# Minibinder design against an Oomycota glutamyl/glutaminyl-tRNA synthetase domain

The target is a glutamyl/glutaminyl-tRNA synthetase class Ib catalytic domain-containing protein from Oomycota.

Target sequence: PTKGGPHGPYIQSQRLPIYKEHAEKLVECGHAYRCFCTPERLSNLRASQTRHGEATMYDRACLGLTEQEIAERVARGDAHTIRLKIPEGKTVVKDLLRGYVQFDHAGIDDQVLMKSDGYPTYHLANVIDDHAMEISHVIRGEEWLPSTPKHVILYKALGFQPPQFAHLGLLLNEDRTKLSKRQGDVAVEDF

Starting minibinder: SYLDRVMSAKSPEEALDIVREAERNGENFLGKLPPIRINEKNPKKPKRITKSEPIYLVEIKEEQ

Here is the predicted structure of the unmutated complex.
């Protein structure tokens, strides 16, 4: 067990109100949106995209809903997620080992932040918790680099300062483009 | 090991120097290990987040 401190509680089930409050604020300010798409619809979308050689990305169907439609669905208790709305543009990550690495937002999926069961994805939880614990530096293997731009976007959307990153790997002589294509992070966080 | 040295580092700068040394020597000691997290205000206790419990358990101490 951990001692209490200025940033508690420290157990995820006890932190659910914190994640929910932040996710709701992101929706209110337009940095996130509710997604009522069923698991079946999402699975069919991914299958279709794969068959057509397309990147598997959410198609933003729920951005077309009016505020009234959303309010009605929420009021009747429809299951939904909260997704980060990736802005147009680019993110430059200043990596302490790799230097500046630029990521085009067009390739970044509107990642689920809050799941329909009321629990956050690890992306939301990690960002909020690292900020709460005043993490200044994150050192990790280079395979984590492709997920970094969405975390930077999320930090900024929450009004937090991102930590400094250092990514180490055996891929020092390879094109960063090849490393980006090896992203598996999306599958871990979607559900 | 490089990991032991990093986890014992007394500053982010010391930790980064060790990581750079590993890079120069072609040693990827981080591989698939969980990220190492450093709070520069308390650098003696780098943290890892375990895969089986995505919520961290972190001992926070105030040194006075």
């Amino acid at each position: 067990p951990t001692k209490g401190g200025p940033h508690g509680p420290y157990i995820q089930s006890q932190r659910l109100p914190i994640y929910k409050e932040h996710a709701e604020k992101l929706v209110e300010c337009g940095h996130a949106y509710r997604c009522f798409c069923t698991p079946e619809r999402l699975s069919n979308l991914r299958a279709s995209q794969t068959r057509h050689g397309e990147a598997t990305m959410y198609d933003r169907a729920c951005l077309g809903l009016t505020e009234q439609e959303i309010a009605e669905r929420v009021a009747r208790g429809d299951a939904h997620t909260i997704r980060l709305k990736i802005p147009e543009g680019k993110t430059v990550v200043k990596d302490l080992l790799r230097g500046y690495v630029q990521f085009d937002h067009a390739g970044i999926d509107d990642q689920v932040l809050m799941k329909s069961d009321g629990y956050p994805t690890y992306h939301l939880a990690n960002v909020i918790d690292d900020h709460a614990m005043e993490i200044s530096h994150v050192i990790r293997g280079e395979e984590w680099l492709p997920s970094t731009p969405k975390h930077v976007i999320l930090y900024k959307a929450l009004g937090f300062q991102p930590p400094q990153f250092a990514h180490l790997g055996l891929l020092l002589n390879e094109d960063r483009t090849k490393l980006s294509k090896r992203q598996g992070d999306v599958a871990v966080e979607d559900f | 090991s490089y990991l032991d040295r990093v986890m014992s580092a007394k500053s982010p700068e010391e930790a980064l120097d060790i990581v750079r040394e590993a890079e120069r020597n072609g040693e990827n000691f981080l591989g698939k290990l969980p990220p190492i997290r450093i709070n520069e205000k308390n650098p003696k206790k780098p943290k890892r987040i375990t895969k089986s419990e995505p919520i961290y358990l972190v001992e926070i101490k105030e040194e006075q």

All structures and outcomes described here were computed, and none has been tested in the laboratory.

## I38->V

Predicted binding was much weaker with I38->V, and the starting sequence remained the working design. I38, on the binder's strand, had formed backbone hydrogen bonds with target S136 and H137 and rested against H137. The variant could not be placed reliably on the target. Valine suits a strand but is one carbon shorter, so the extra bulk of isoleucine may have helped hold this segment in position.

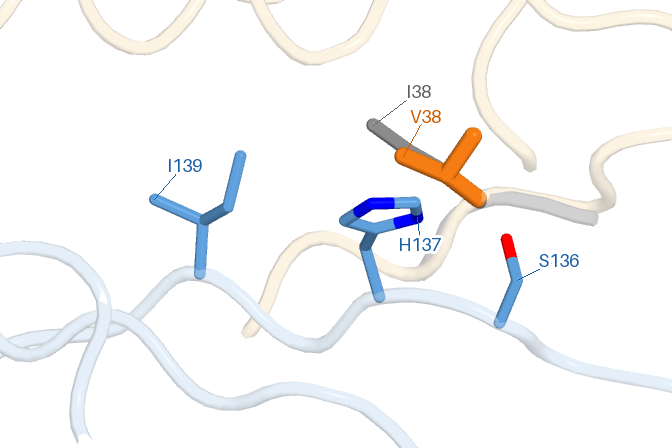
I38->V near target S136, H137 and I139, with the old side chain in gray, the new one in orange and target residues in blue. The close-ups each come from a single predicted structure, whose polar contacts are dashed; some don't hold up in repeat predictions, and the text doesn't count them.

## P12->D/I36->Q

This pair was predicted to diminish binding sharply and was dropped. P12, in the binder's second helix, had leaned on target H137, while strand residue I36 had paired its backbone with target I139. No dependable complex emerged for the variant. Both changes put polar groups in place of nonpolar ones at the interface, where shedding water can be costly, but their effects could not be separated.

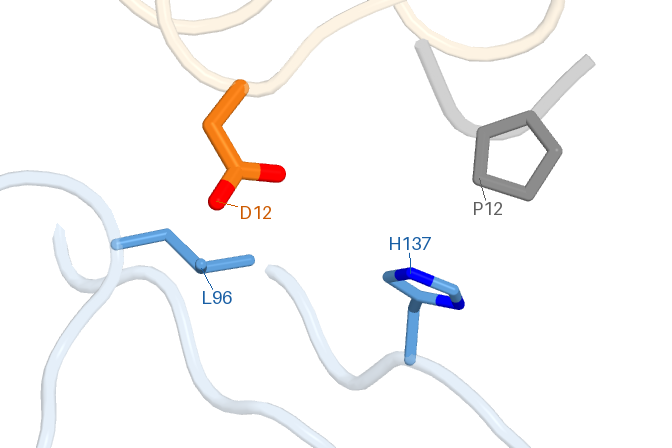
P12->D near target L96 and H137, with the variant laid onto the earlier design's pose.

## P12->H

On its own, P12->H was predicted to be harmful and was not kept. The histidine only grazed target H137, where proline had made a firm contact. The binder shifted, and new contacts from its E23 to target L97 and its I36 to target I139 did not compensate. The compact proline ring probably fitted this spot better than the larger, more polar imidazole.

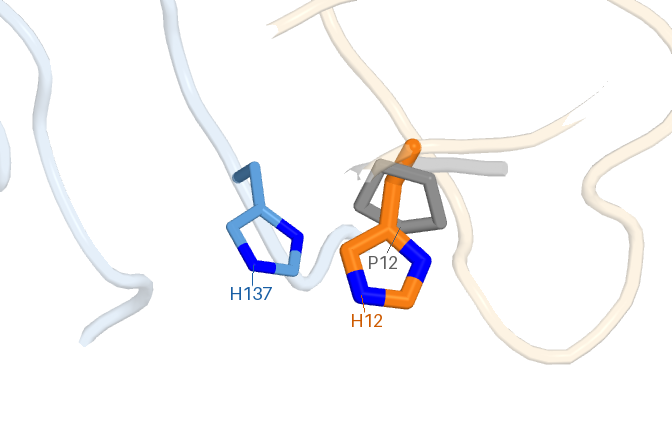
P12->H next to target H137.

## N28->E

N28->E made predicted binding far weaker, so asparagine stayed. This binder loop residue had lain against target L170, and with glutamate the binder's placement became uncertain. A longer, charged side chain may have been a poor match for the leucine. Asparagine also adopts turn conformations that glutamate finds less comfortable, so the loop itself may have suffered.

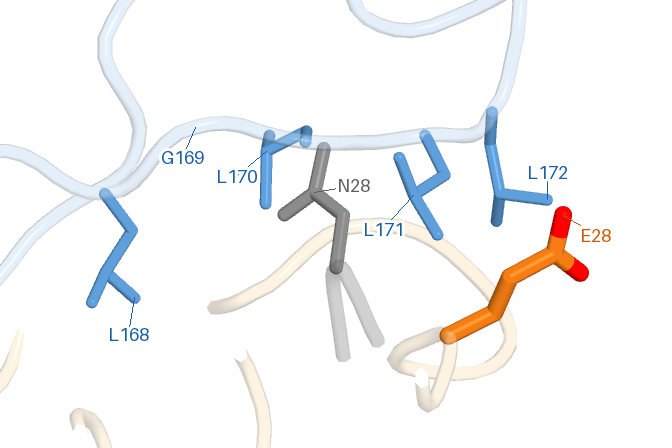
N28->E beside target L168, G169, L170, L171 and L172.

## I60->P

Predicted binding was stronger with I60->P, and this variant became the working design. I60, in the binder's C-terminal tail, had touched target Y10. The proline had no lasting contact with the target, and the binder settled into a different position. The contacts did not explain the gain, although proline restricts the backbone and may have favored a more suitable path for the tail.

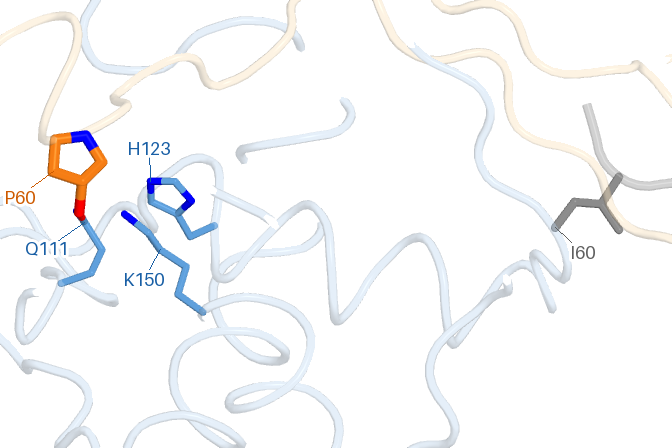
I60->P with target Q111, H123 and K150, the old binder laid onto the new pose.

## I36->A

I36->A was predicted to be very harmful and was discarded. The backbone pairing between binder I36 and target I139 gave way to a complex that could not be modelled with confidence. Alanine has the same backbone hydrogen-bonding groups, which points to an indirect role for the side chain. Branched isoleucine favors a strand conformation and offers more nonpolar surface, and either property could have supported the pairing.

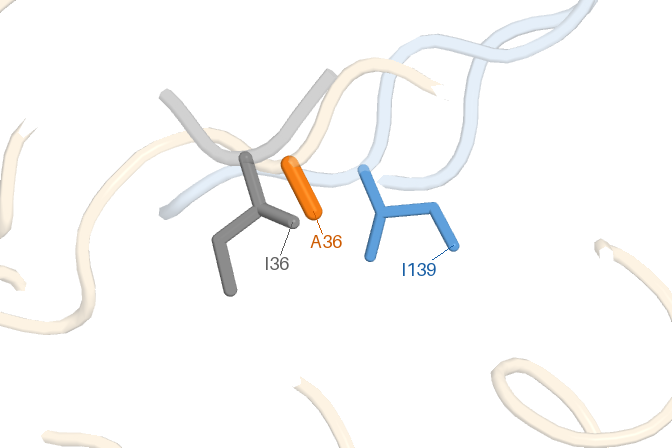
I36->A beside target I139.

## E27->R/R48->F

Together, E27->R and R48->F weakened predicted binding, and neither was retained. Binder loop position 27 merely brushed target L168 as either glutamate or arginine, and loop position 48 had no persistent target contact before or after. The interface therefore offered no clear reason for the loss. The charge reversal or the added aromatic ring may have disturbed the binder's own loops.

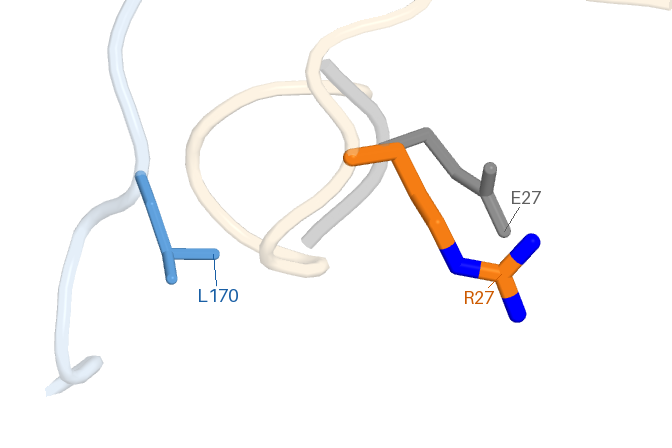
E27->R near target L170.

## K32->G/P54->R

K32->G/P54->R was predicted to boost binding, and both changes entered the working design. In the loop before the binder's strand, K32 had hardly reached target E143. As the binder repositioned, G32 formed a hydrogen bond to E143 through its backbone. Glycine allows backbone angles that other residues avoid, which may have let the loop make this bond. Tail position 54 had no regular target partner as proline or arginine, but it could still have contributed, since neither change was tried alone.

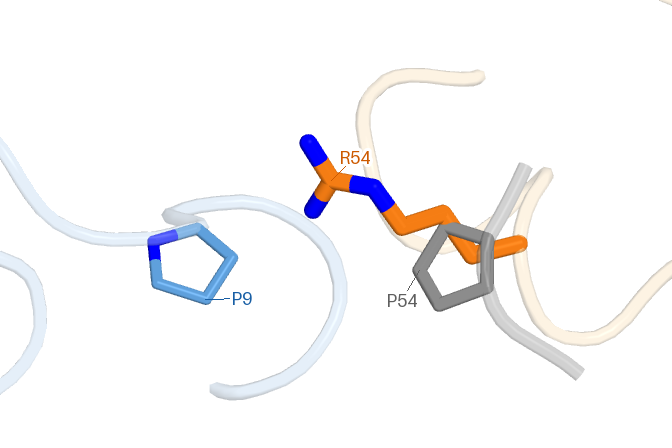
P54->R near target P9.

## K47->E/E59->K

Predicted binding fell with K47->E/E59->K, leaving the working design as it was. Neither binder loop position held a consistent target contact before or after its charge was reversed. The binder moved and its R54 gained a salt bridge to target D129, so an added ion pair was no guarantee of a better outcome. The cause of the decline was not apparent from the contacts.

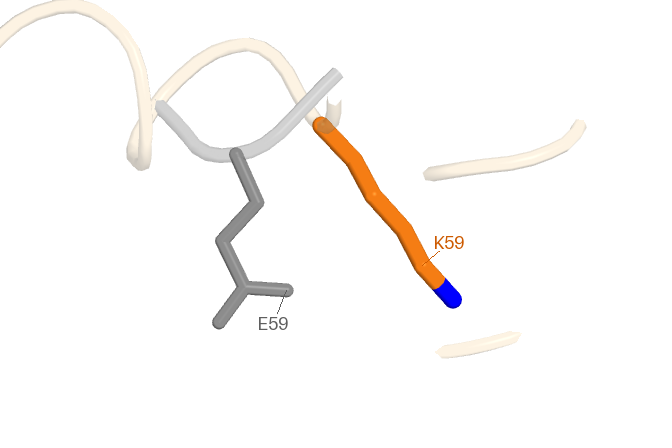
E59->K, with no target residue close enough to be drawn.

## L16->P/P35->R/E40->A

These three changes were predicted to diminish binding severely and were set aside. Binder L16 had sat against target L96 and I139, P35 against target R140 and W144, and E40 against target S136 and H137, with a backbone hydrogen bond to S136. The variant had no trustworthy bound position. Proline could have broken the helix at position 16, arginine at 35 would have brought a positive charge close to target R140, and alanine at 40 offered less contact surface. Any of these might have been responsible.

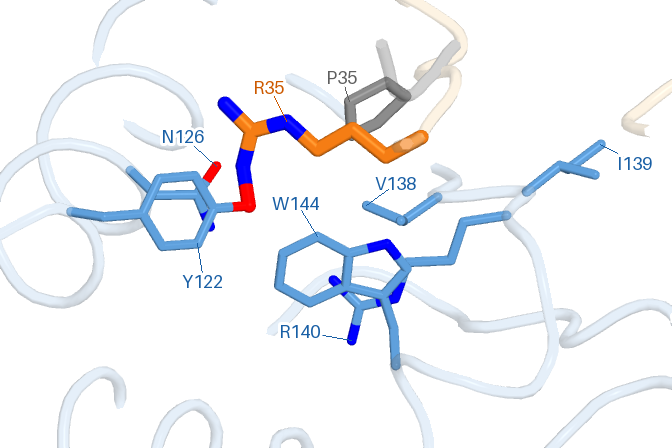
P35->R among target Y122, N126, V138, I139, R140 and W144.

## E27->D/G31->K/E40->D

This combination was predicted to be helpful and was carried forward as the working design. Binder loop positions 27 and 31 stayed in only glancing contact with target L168 and E143, respectively, although the binder shifted. The clearest difference lay just past the binder's strand. D40 kept the backbone hydrogen bond to target S136 and added a second hydrogen bond to that serine, while giving up the contact E40 had made with target H137. The shorter aspartate may have placed its carboxylate at a better distance, though its share of the gain was not isolated.

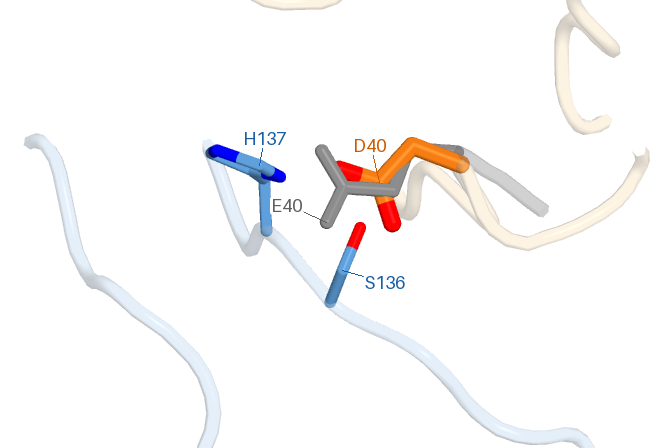
E40->D beside target S136 and H137.

## I36->Y/E53->A

With I36->Y/E53->A, predicted binding was much weaker, and the pair was rejected. Binder Y36 preserved both the backbone pairing and the packing that isoleucine had with target I139. Loop position 53, previously without a stable contact, came just within reach of target Y122 as alanine. The repositioned binder even gained contacts, including a backbone hydrogen bond from its L33 to target W144 and a salt bridge from its K41 to target E134. These contacts did not account for the loss. The bulky tyrosine may have strained the fit, consistent with a preference for isoleucine at 36, but E53->A could not be excluded.

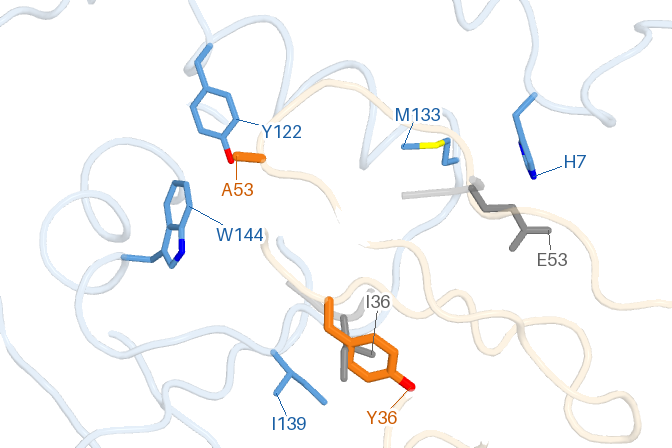
I36->Y and E53->A with target H7, Y122, M133, I139 and W144.

## L16->E/I38->V/K41->A

This variant was predicted to be strongly harmful and was not adopted. Binder E16 still met target L96 and now hydrogen-bonded to target H137, but it lost the contact leucine had with I139, trading nonpolar packing for a charge near a hydrophobic patch. V38 retained the strand contacts this time, and A41 lost a faint contact with target E134.

The binder shifted, and its E23 gained a hydrogen bond to the backbone of target G169. Meanwhile binder N28, I36 and N39 lost their packing against target L170, I139 and E134, respectively. Because I38->V had already fared badly alone in the starting design, the loss could not be assigned simply to L16->E.

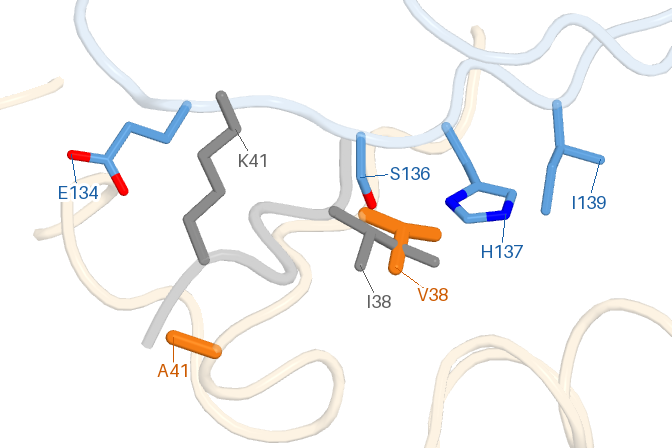
I38->V and K41->A with target E134, S136, H137 and I139.

## I49->F/V58->A

I49->F/V58->A left predicted binding about the same, and the working design was unchanged. Binder loop position 49 had no sustained target contact with either side chain. V58 had touched target M133 in the starting design but no longer did so consistently, and A58 only skimmed target Y122 after the binder moved. The tolerance of both changes fitted their peripheral locations.

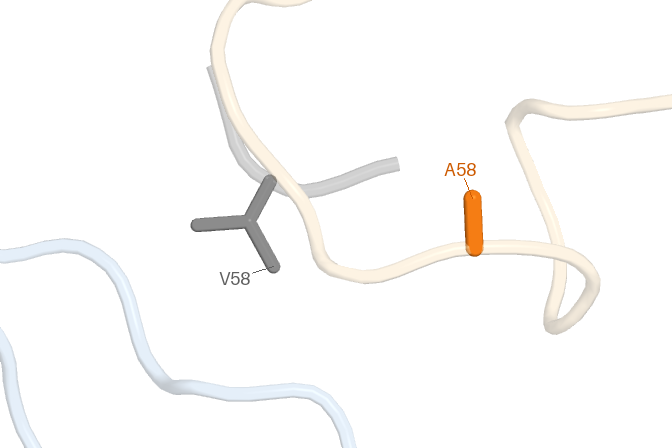
V58->A with the old binder laid onto the new pose and no target residue near enough to be drawn.

## R37->D

Predicted binding dropped steeply with R37->D, so arginine was retained. From the binder's strand, R37 had formed a salt bridge with target D130, hydrogen-bonded to target N126 and lain along target I135. The aspartate variant found no well-defined position on the target. Its short side chain could probably not reproduce these contacts, and its negative charge would be expected to repel D130.

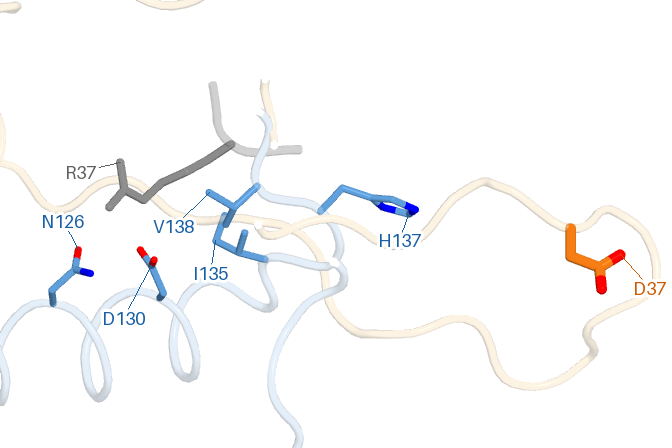
R37->D with target N126, D130, I135, H137 and V138, the variant laid onto the earlier design's pose.

## D4->E

D4->E was predicted to be harmless but brought no clear gain, and it was not carried forward. This position in the binder's first helix made no steady contact with the target as either acid. The binder shifted and its K41 formed a salt bridge with target E134, which again did not translate into stronger predicted binding.

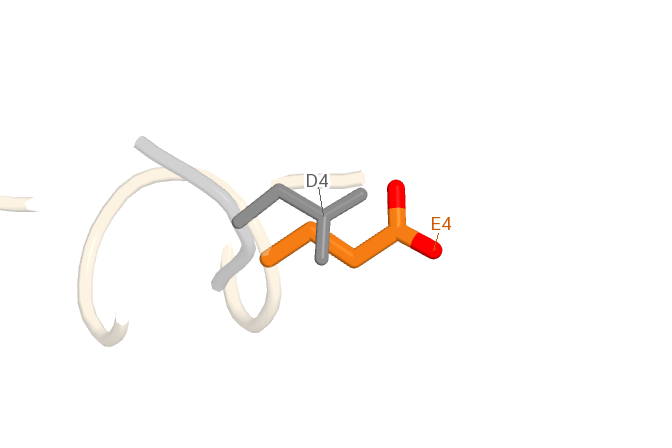
D4->E, with no target residue within drawing distance.

## The final design

The best design overall was the one produced by E27->D/G31->K/E40->D, which also carried I60->P and K32->G/P54->R. Its predicted binding was far stronger than that of the starting design, and its interface was modelled with confidence. All six changes lay in loops, including the tail.

Final minibinder: SYLDRVMSAKSPEEALDIVREAERNGDNFLKGLPPIRINDKNPKKPKRITKSERIYLVEPKEEQ

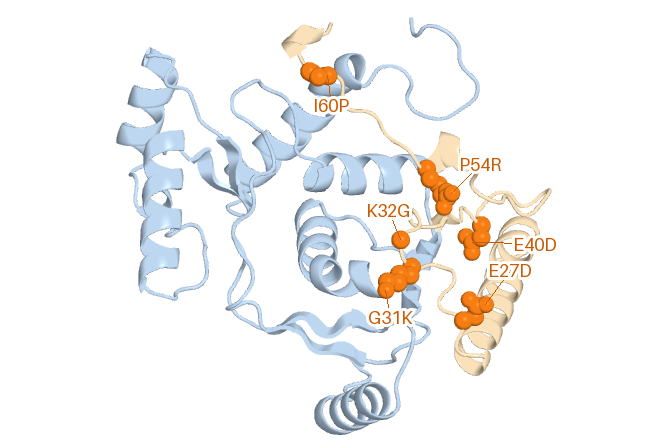
The whole final complex, with the target in pale blue, the binder in pale orange and side chains that differ from the start as orange spheres.

## What the predictions favor for this target

The predictions favored a binder strand at positions 36 to 38, paired through its backbone with target S136, H137 and I139. Isoleucine was preferred at both 36 and 38, and every variant that replaced either one fared much worse. Between them, position 37 called for a long, positive side chain able to reach target D130 and N126.

Beside the strand, the modelled interface used nonpolar side chains: binder L16 against target L96 and I139, V19 and F29 against L168, L30 against I139, R140 and L168, and P35 against R140 and W144. Of these, only L16 and P35 were changed, and only alongside other changes. Single changes supported compact proline at 12, next to target H137, and neutral asparagine at 28, next to target L170.

At the edges, the favored design had G32 bonding to target E143, D40 bonding to target S136, and proline at 60, with only the proline tested alone. The predictions argued against shrinking the strand's isoleucines, reversing the charge at 37 or introducing acids at the nonpolar contacts. Extra peripheral salt bridges were not enough to improve predicted binding.